# Design review: a nanobody against a RelE/ParE family toxin

The target is a bacterial type II toxin-antitoxin system toxin of the RelE/ParE family.

Target sequence: MAYKLAIPEHTEHQIDKCISYIVNTLRNPSAASAVLDDIEHAYDLLEETAESFAFCKDPYLQSKGYRKLTLEKHDYVFIYRVDGETVYLAGFFHMLENYRTKL

Starting nanobody (VHH), numbered sequentially rather than by an antibody scheme: QVQLVESGGGLVQPGGSLRLSCVASGFTSETFNNSSFGWFRQAPGKEREGLSLIGNAGSRYTSYSDSVKGRFTISRDNAKNTVYLQMNSLKPEDTAVYYCVAVVNRGGDVYEYWGQGTQVTVSS

Structure prediction before any mutation:
Amino acid sequence: MAYKLAIPEHTEHQIDKCISYIVNTLRNPSAASAVLDDIEHAYDLLEETAESFAFCKDPYLQSKGYRKLTLEKHDYVFIYRVDGETVYLAGFFHMLENYRTKL
Amino acid sequence: QVQLVESGGGLVQPGGSLRLSCVASGFTSETFNNSSFGWFRQAPGKEREGLSLIGNAGSRYTSYSDSVKGRFTISRDNAKNTVYLQMNSLKPEDTAVYYCVAVVNRGGDVYEYWGQGTQVTVSS
């Protein structure tokens, strides 16, 4: 593995809210499991090749070194940056969120 | 012949504890380890409510509904093909039939298996 993931508590909380919504509000354990699998796949990609993914298009986020990884099968994104050997997962958002204001 | 068998329900006083078990009968160890599991409940006259989910063995991710967070804990014993729900600080509002669910991904297809349920009654 080329990188270590740093997942701060607020990003873990964002993921938990997403999964809890699918399980509890949508009552769809299959969809929740699928999103978890996709997140785990995203972790693997970041641990292997985090610097292969594009910087955010938003100029402010780009200037801060933030990159975006969209989940392969679901409309969620990780916003992250690379600091040496560490991938800092700054946030987890739905694709349609205005996540610039939340970073 | 895959089935989920819940056990451990019963009558308990408010403030008490119960531990529910869900045995995944007919699962191979590989299938069990690659499956996610959850707990749901349904009180009479109410819609089924999702309570918790635990990811596959490699993930170990857990989630909880606000109504049970801090009181209930989901866990899995991969050697026994069993999932647990530890329920503490039980309230009369927790009275329901509790169901285990398995989400199995096999060959790109997703299968959902539900247990028959176990009754939990919280009453003085």

Nothing here has been measured: every structure and every effect on binding is a computed prediction.

## Mutant 1: V103P

One would expect V103P to bind about as tightly as the starting design, which serves as the first template. In CDR3, proline lies against target P29, S30 and S33, just as valine does. Elsewhere, binder Y61 loses its contact with target I15 and its hydrogen bond to the target D16 backbone, and binder K69 loses its salt bridge to D16. The mutation is not kept.

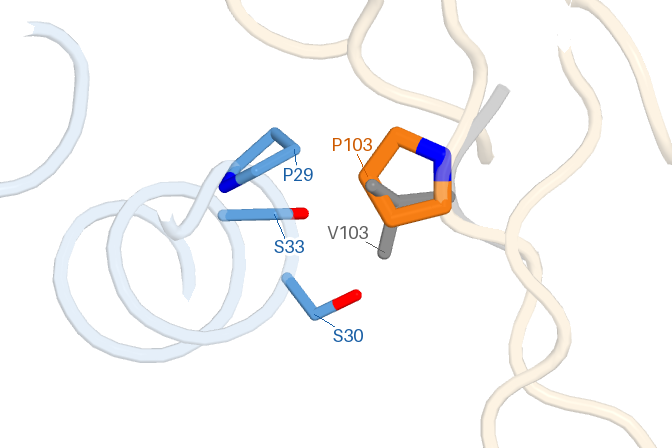
V103P beside target P29, S30 and S33, with the old side chain in gray, the new one in orange and target residues in blue. Throughout, dashed lines are the polar contacts of just the one model drawn; the text follows the consensus of the predictions, so the two can differ.

## Mutant 2: V101T and V103P

V101T is paired with V103P, and predicted affinity worsens. Threonine keeps the contact that CDR3 position 101 makes with target P29, but the proline now reaches only target S30, giving up P29 and S33. Binder Y61 again loses its hydrogen bond. Since V103P alone is tolerated, the cost may come from placing a polar hydroxyl beside the target's proline ring, or from the combination. The template stands.

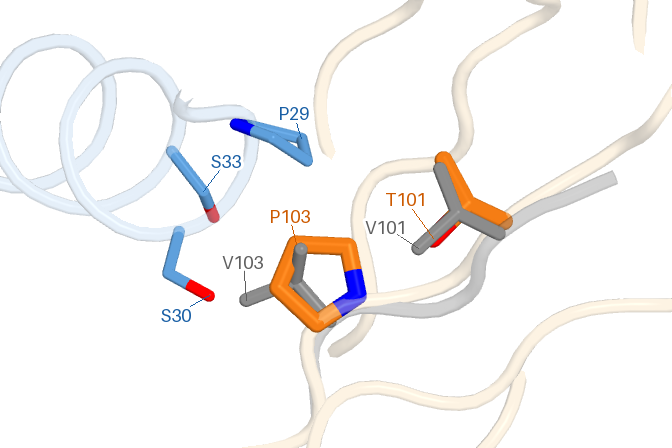
V101T and V103P with target P29, S30 and S33.

## Mutant 3: Y61T

Computed against the template, Y61T is positive for binding. The CDR2 tyrosine rests on target I15, D16, I19 and L36 and hydrogen-bonds to the D16 backbone. Threonine retains only L36 and forms a hydrogen bond to target E40.

Its neighbors gain as well: binder S63 bonds to the side chain and backbone of target D16, and binder L53 reaches target L36. The benefit may therefore owe as much to removing an ill-suited tyrosine as to adding threonine. This mutant becomes the template.

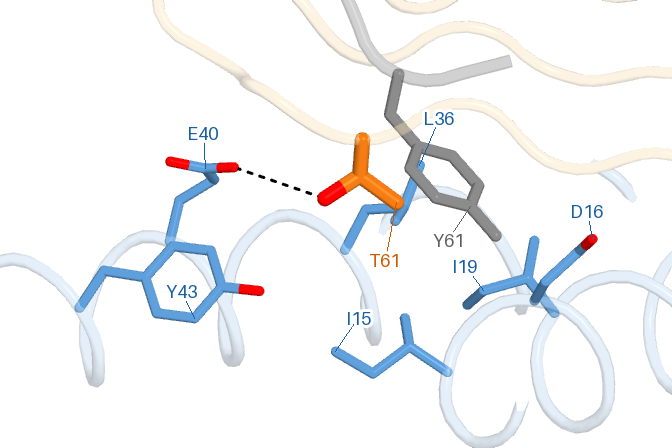
Y61T among target I15, D16, I19, L36, E40 and Y43.

## Mutant 4: R60L and V103Y

One would expect R60L with V103Y to bind far more weakly than the template. In the template, CDR2 residue R60 forms salt bridges with target E40 and E47, lies against Y43 and bonds to E40 through its backbone, while binder V103 covers target P29, S30 and S33.

The mutant cannot be placed reliably on the target, so its contacts are unknown. Lost charge and crowding by tyrosine are both plausible causes. Neither mutation is kept.

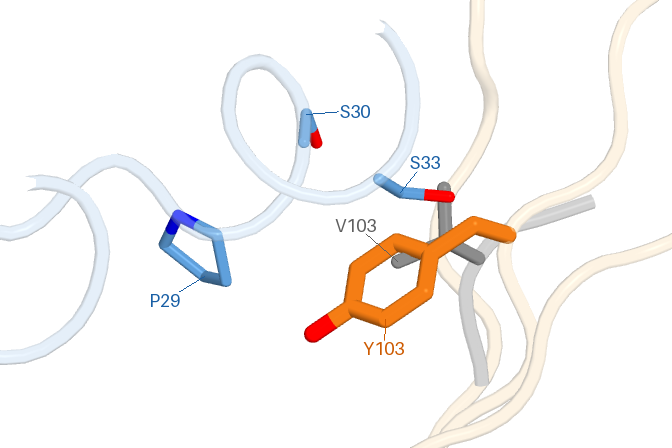
V103Y with target P29, S30 and S33.

## Mutant 5: L53M and R60N

With L53M and R60N together, predicted affinity is maintained. Asparagine holds none of the arginine's contacts, and binder S59 lets go of target E40. At CDR2 position 53, leucine touches target I19, V23, A32 and L36, whereas methionine keeps V23 and shifts toward P29 and S33. Binder W114 also reaches target P29. This new packing may offset the lost salt bridges, but with no net gain the template is unchanged.

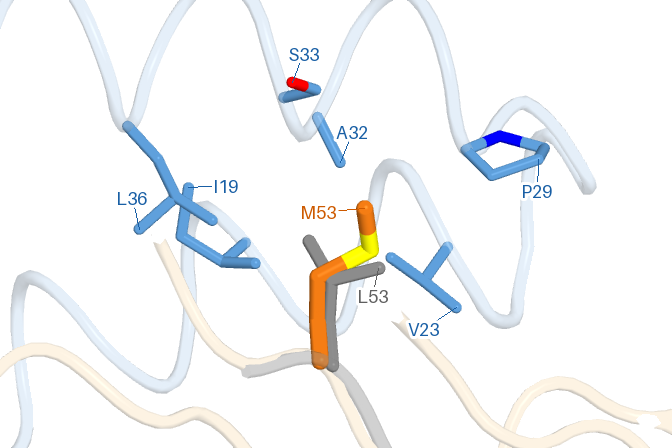
L53M among target I19, V23, P29, A32, S33 and L36.

## Mutant 6: R60N

Computed on its own against the template, R60N is strongly negative for binding. The short, neutral asparagine finds no lasting partner, so the salt bridges to target E40 and E47 and the contact with Y43 disappear. Binder S59 also loses its packing against target E40, and binder S63 its bond to the target D16 backbone.

Comparison with mutant 5 suggests that L53M compensates for a large loss in this background. R60N is dropped.

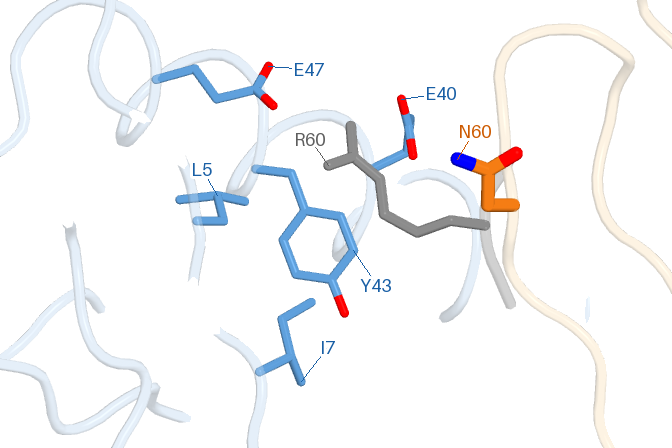
R60N with target L5, I7, E40, Y43 and E47.

## Mutant 7: G55Y

One would expect G55Y to bind about as tightly as the template. The CDR2 glycine only grazes target L36. Tyrosine spreads over target L36, D37 and E40 and hydrogen-bonds to both the side chain and backbone of D37. Meanwhile, binder L53 comes away from target A32 and L36, and binder S59 loses its packing against E40. The ring appears to gain its contacts at its neighbors' expense, and glycine stays.

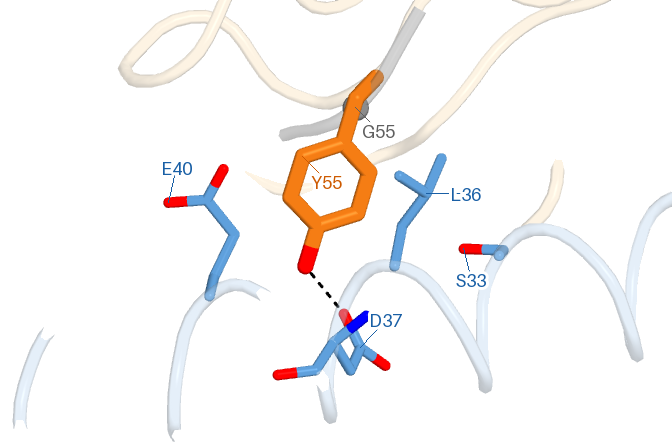
G55Y beside target S33, L36, D37 and E40.

## Mutant 8: T61F

T61F leaves predicted affinity about where it is. Phenylalanine keeps target L36 and trades the hydrogen bond to E40 for nonpolar contact with I15 and I19. Binder R48 and S63 gain hydrogen bonds to target R27 and S20, respectively, while binder L53 leaves target L36 and binder S59 and R60 loosen their hold on E40.

An aromatic ring evidently fits, which hints that the original tyrosine's drawback is its hydroxyl. The template keeps threonine.

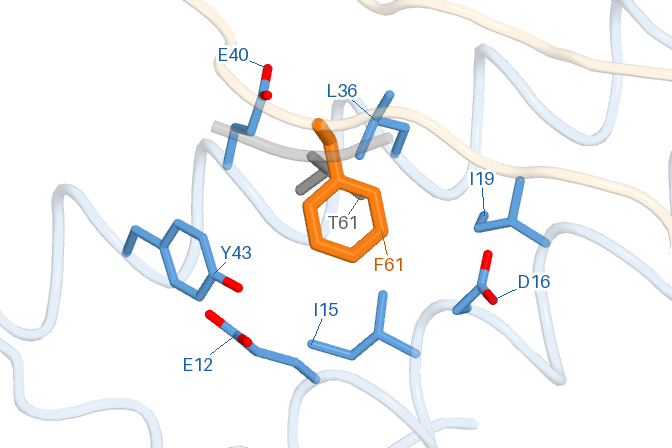
T61F among target E12, I15, D16, I19, L36, E40 and Y43.

## Mutant 9: N56R and G58N

Computed against the template, N56R with G58N is positive for binding. In CDR2, N56 hardly reaches target D37, but the longer, positively charged arginine forms a salt bridge with it. Position 58 stays at the fringe of target E40. Binder R60 adds a salt bridge to target D44 and the binder G50 backbone bonds to target N24, although binder F40, S59 and S63 give up some contact.

Better charge pairing with this acidic helix is a likely explanation, but neither mutation is tested alone. Both enter the template.

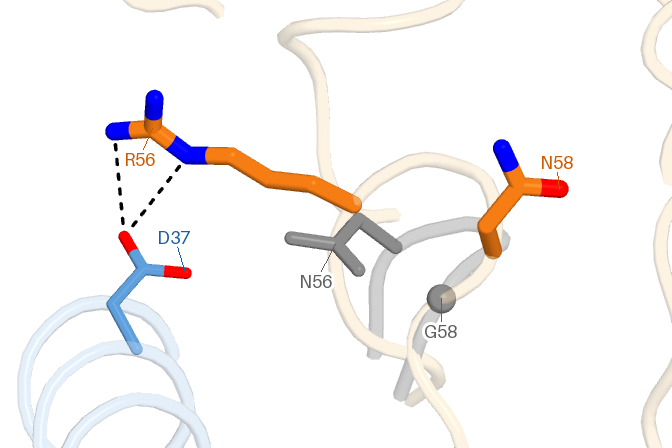
N56R and G58N with target D37.

## Mutant 10: R60H

One would expect R60H to bind more weakly than the new template. Arginine now pairs with target E40, D44 and E47 and lies along E40 and Y43. Histidine, shorter and mostly uncharged at neutral pH, offers only a hydrogen bond from its backbone to E40. Added contacts from binder S59, S63 and V101 apparently cannot replace the salt bridges, and R60 stays.

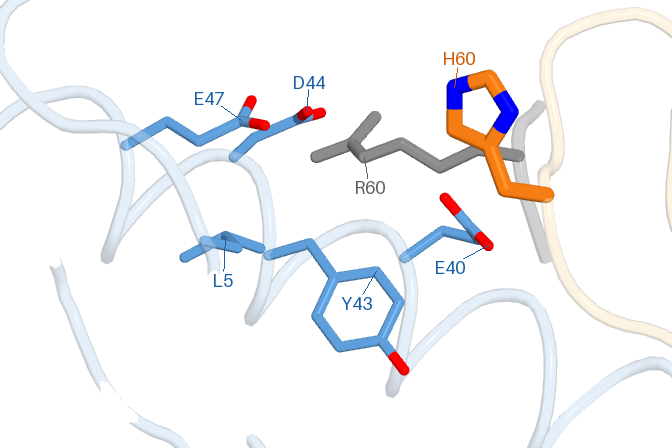
R60H with target L5, E40, Y43, D44 and E47.

## Mutant 11: S36L and R56K

S36L is combined with R56K, and predicted affinity falls. Lysine preserves the salt bridge to target D37. At binder position 36, in CDR1, leucine replaces serine's hydrogen bond to target S33 with packing against target S33 and L36. Binder L53 shifts from target V23 to I19.

Leucine may be too bulky, or lysine may be an imperfect substitute for arginine; the contacts do not settle which. Neither is carried forward.

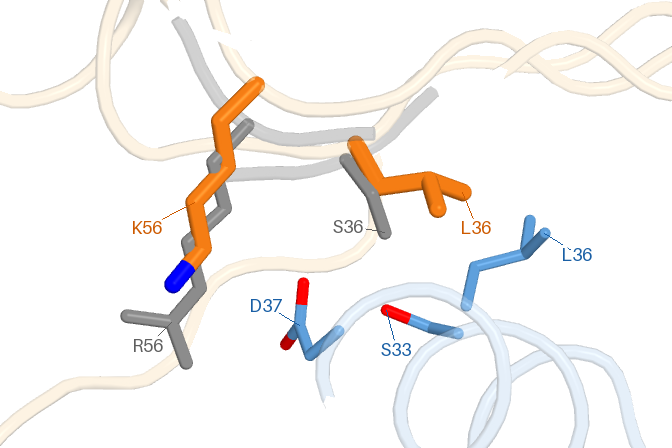
Binder mutations S36L and R56K beside target S33, L36 and D37.

## Mutant 12: S36V

Computed against the template, S36V is flat for binding. Valine gives up the hydrogen bond to target S33 but still sits against that residue, and binder L53 again moves from target V23 to I19. The bond thus seems replaceable by compact packing, and neither its loss nor the L53 shift is likely to explain mutant 11. Serine remains in the template.

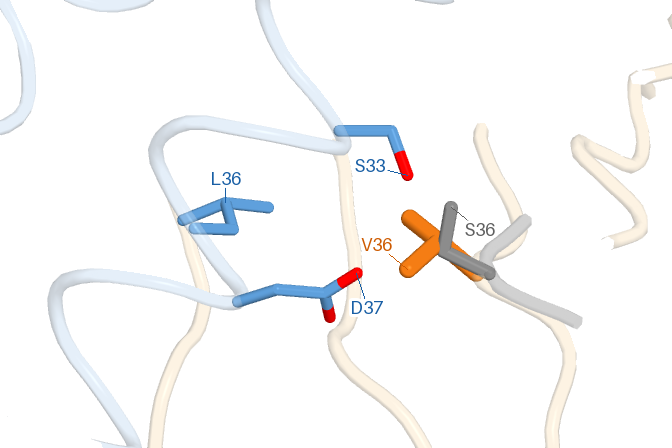
Binder mutation S36V beside target S33, L36 and D37.

## Mutant 13: L53Y and R60H

One would expect L53Y with R60H to bind far more weakly than the template. Tyrosine keeps leucine's contacts with target V23 and L36 and exchanges A32 for P29. Histidine merely brushes target E40, leaving the arginine's salt bridges and its contact with Y43 unreplaced, although binder S59 regains packing against E40.

The predicted loss exceeds that of R60H alone, suggesting that a rigid ring at position 53 adds a cost in this background. Both are dropped.

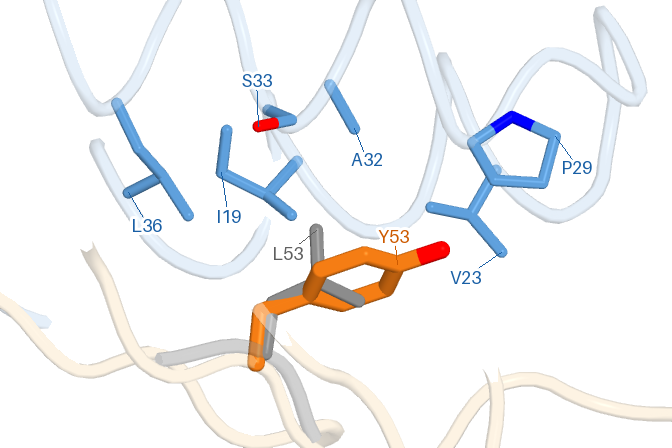
L53Y among target I19, V23, P29, A32, S33 and L36.

## Mutant 14: R60M

With R60M, predicted affinity worsens sharply. Methionine is long and flexible but uncharged, and it makes only glancing contact with target E40 while losing Y43, D44 and E47. Binder V101 and V103 gain target P29, and the binder Y64 backbone bonds to target S20, without making up the difference. Length without positive charge seems insufficient here, and the template keeps arginine.

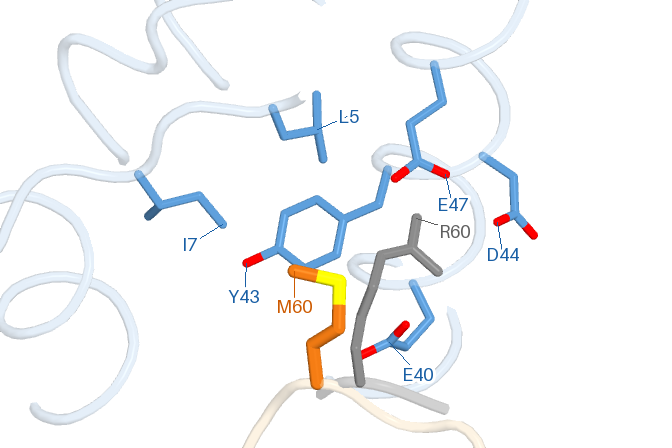
R60M with target L5, I7, E40, Y43, D44 and E47.

## Mutant 15: V103I and N105Y

Computed against the template, V103I with N105Y is positive for binding. In CDR3, V103 touches target S30 and S33, and the slightly larger isoleucine extends this to P29. Binder N105 scarcely meets target D37, whereas tyrosine hydrogen-bonds to both S33 and D37. Binder E47 also gains packing against target R27.

Closer nonpolar contact and a hydroxyl with longer reach could each contribute, and their shares cannot be separated. Both mutations enter the template.

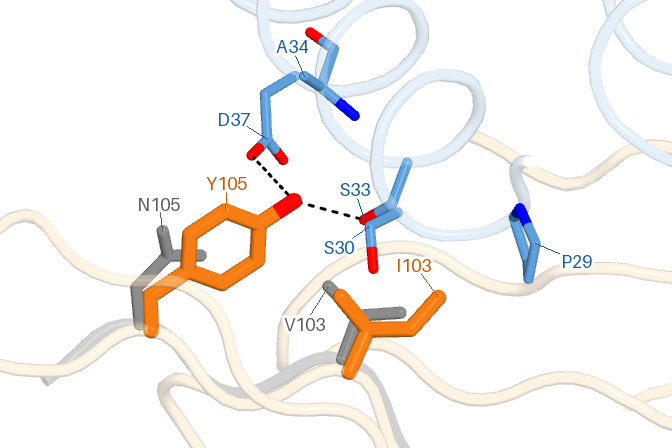
V103I and N105Y with target P29, S30, S33, A34 and D37.

## Mutant 16: T61L

One would expect T61L to bind about as tightly as this template. Threonine here rests against target L36, E40 and Y43. Leucine keeps these and adds target I39, while binder E47 loses its packing against target R27. As with phenylalanine, a larger nonpolar side chain is accommodated without benefit, so threonine's hydroxyl appears dispensable. The mutation is not adopted.

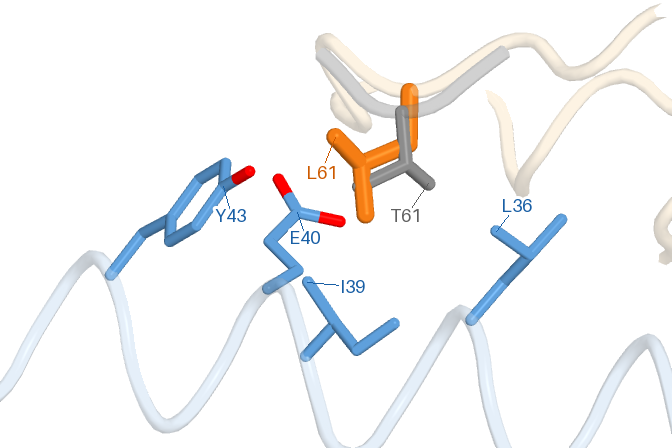
T61L beside target L36, I39, E40 and Y43.

## Mutant 17: R56N and R60L

R56N is paired with R60L, and predicted affinity drops steeply. In the template, binder R56 pairs with target D37, and binder R60 with target E40, D44 and E47. The mutant yields no trustworthy bound arrangement, so no new contacts can be described. Removing both positive charges opposite the acidic helix is the probable cause, and both arginines stay.

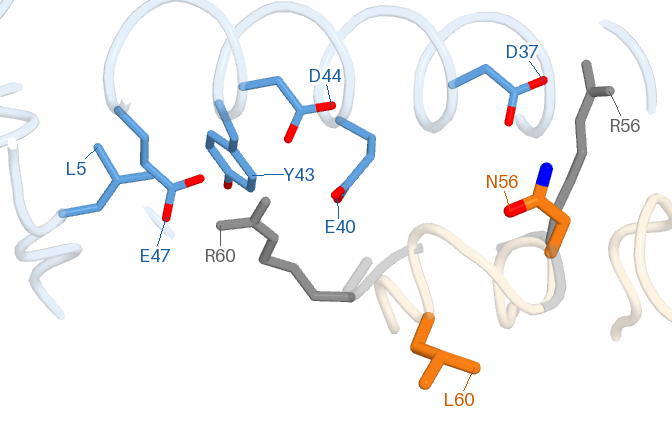
R56N and R60L laid onto the template's pose, with target L5, D37, E40, Y43, D44 and E47.

## Mutant 18: R56N and T61Y

Computed against the template, R56N with T61Y is strongly negative for binding. Both restore starting residues. Asparagine loses the salt bridge and only skims target D37. Tyrosine keeps target L36 but leaves E40 and Y43 to touch I15 and hydrogen-bond to D16. Binder E112 gains a bond to the target S30 backbone.

The result agrees with mutants 3 and 9, although it does not show how much each reversal costs. The template is retained.

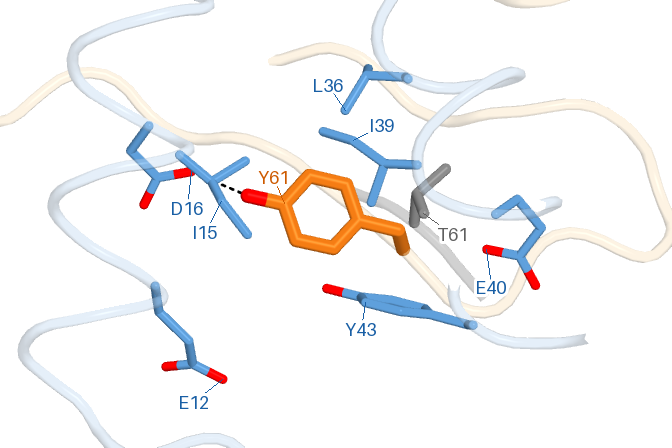
T61Y among target E12, I15, D16, L36, I39, E40 and Y43.

## The resulting design

The best design is mutant 15, which carries N56R, G58N, Y61T, V103I and N105Y. It is predicted to bind far better than the starting nanobody, and its interface is modelled with confidence.

Final sequence: QVQLVESGGGLVQPGGSLRLSCVASGFTSETFNNSSFGWFRQAPGKEREGLSLIGRANSRTTSYSDSVKGRFTISRDNAKNTVYLQMNSLKPEDTAVYYCVAIVYRGGDVYEYWGQGTQVTVSS

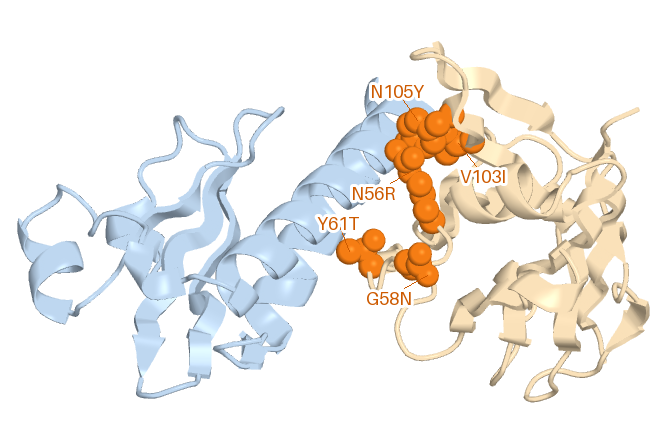
The whole final complex, with the target in pale blue, the binder in pale orange and side chains that differ from the start as orange spheres.

## What this target wants from a binder

Above all, the predictions favor long, positively charged CDR2 side chains facing the target's acidic helix: arginine at binder position 60 for target E40, D44 and E47, and probably arginine at 56 for D37. Position 61 accepts threonine, leucine or phenylalanine against target L36. Position 53 appears to suit a flexible nonpolar residue, either leucine or, in the one background tested, methionine. Position 36 accepts a compact serine or valine.

In CDR3, the favored pair is isoleucine at 103, over target P29, S30 and S33, and tyrosine at 105, bonding to S33 and D37. Unmutated residues complete the modelled interface: binder F40 meets target V23 and P29, binder E47 pairs with target R27, binder S63 and K69 hold target D16, and binder E112 bonds to target S30.

The predictions argue against replacing binder R60, whose loss is tolerated only alongside L53M, and against tyrosine at 61. Binder mutations L53Y, V101T, V103Y, S36L and R56K also merit caution, though each is seen only in a pair. Added bulk at 55 or 61 makes new contacts while others are lost, and brings no predicted gain.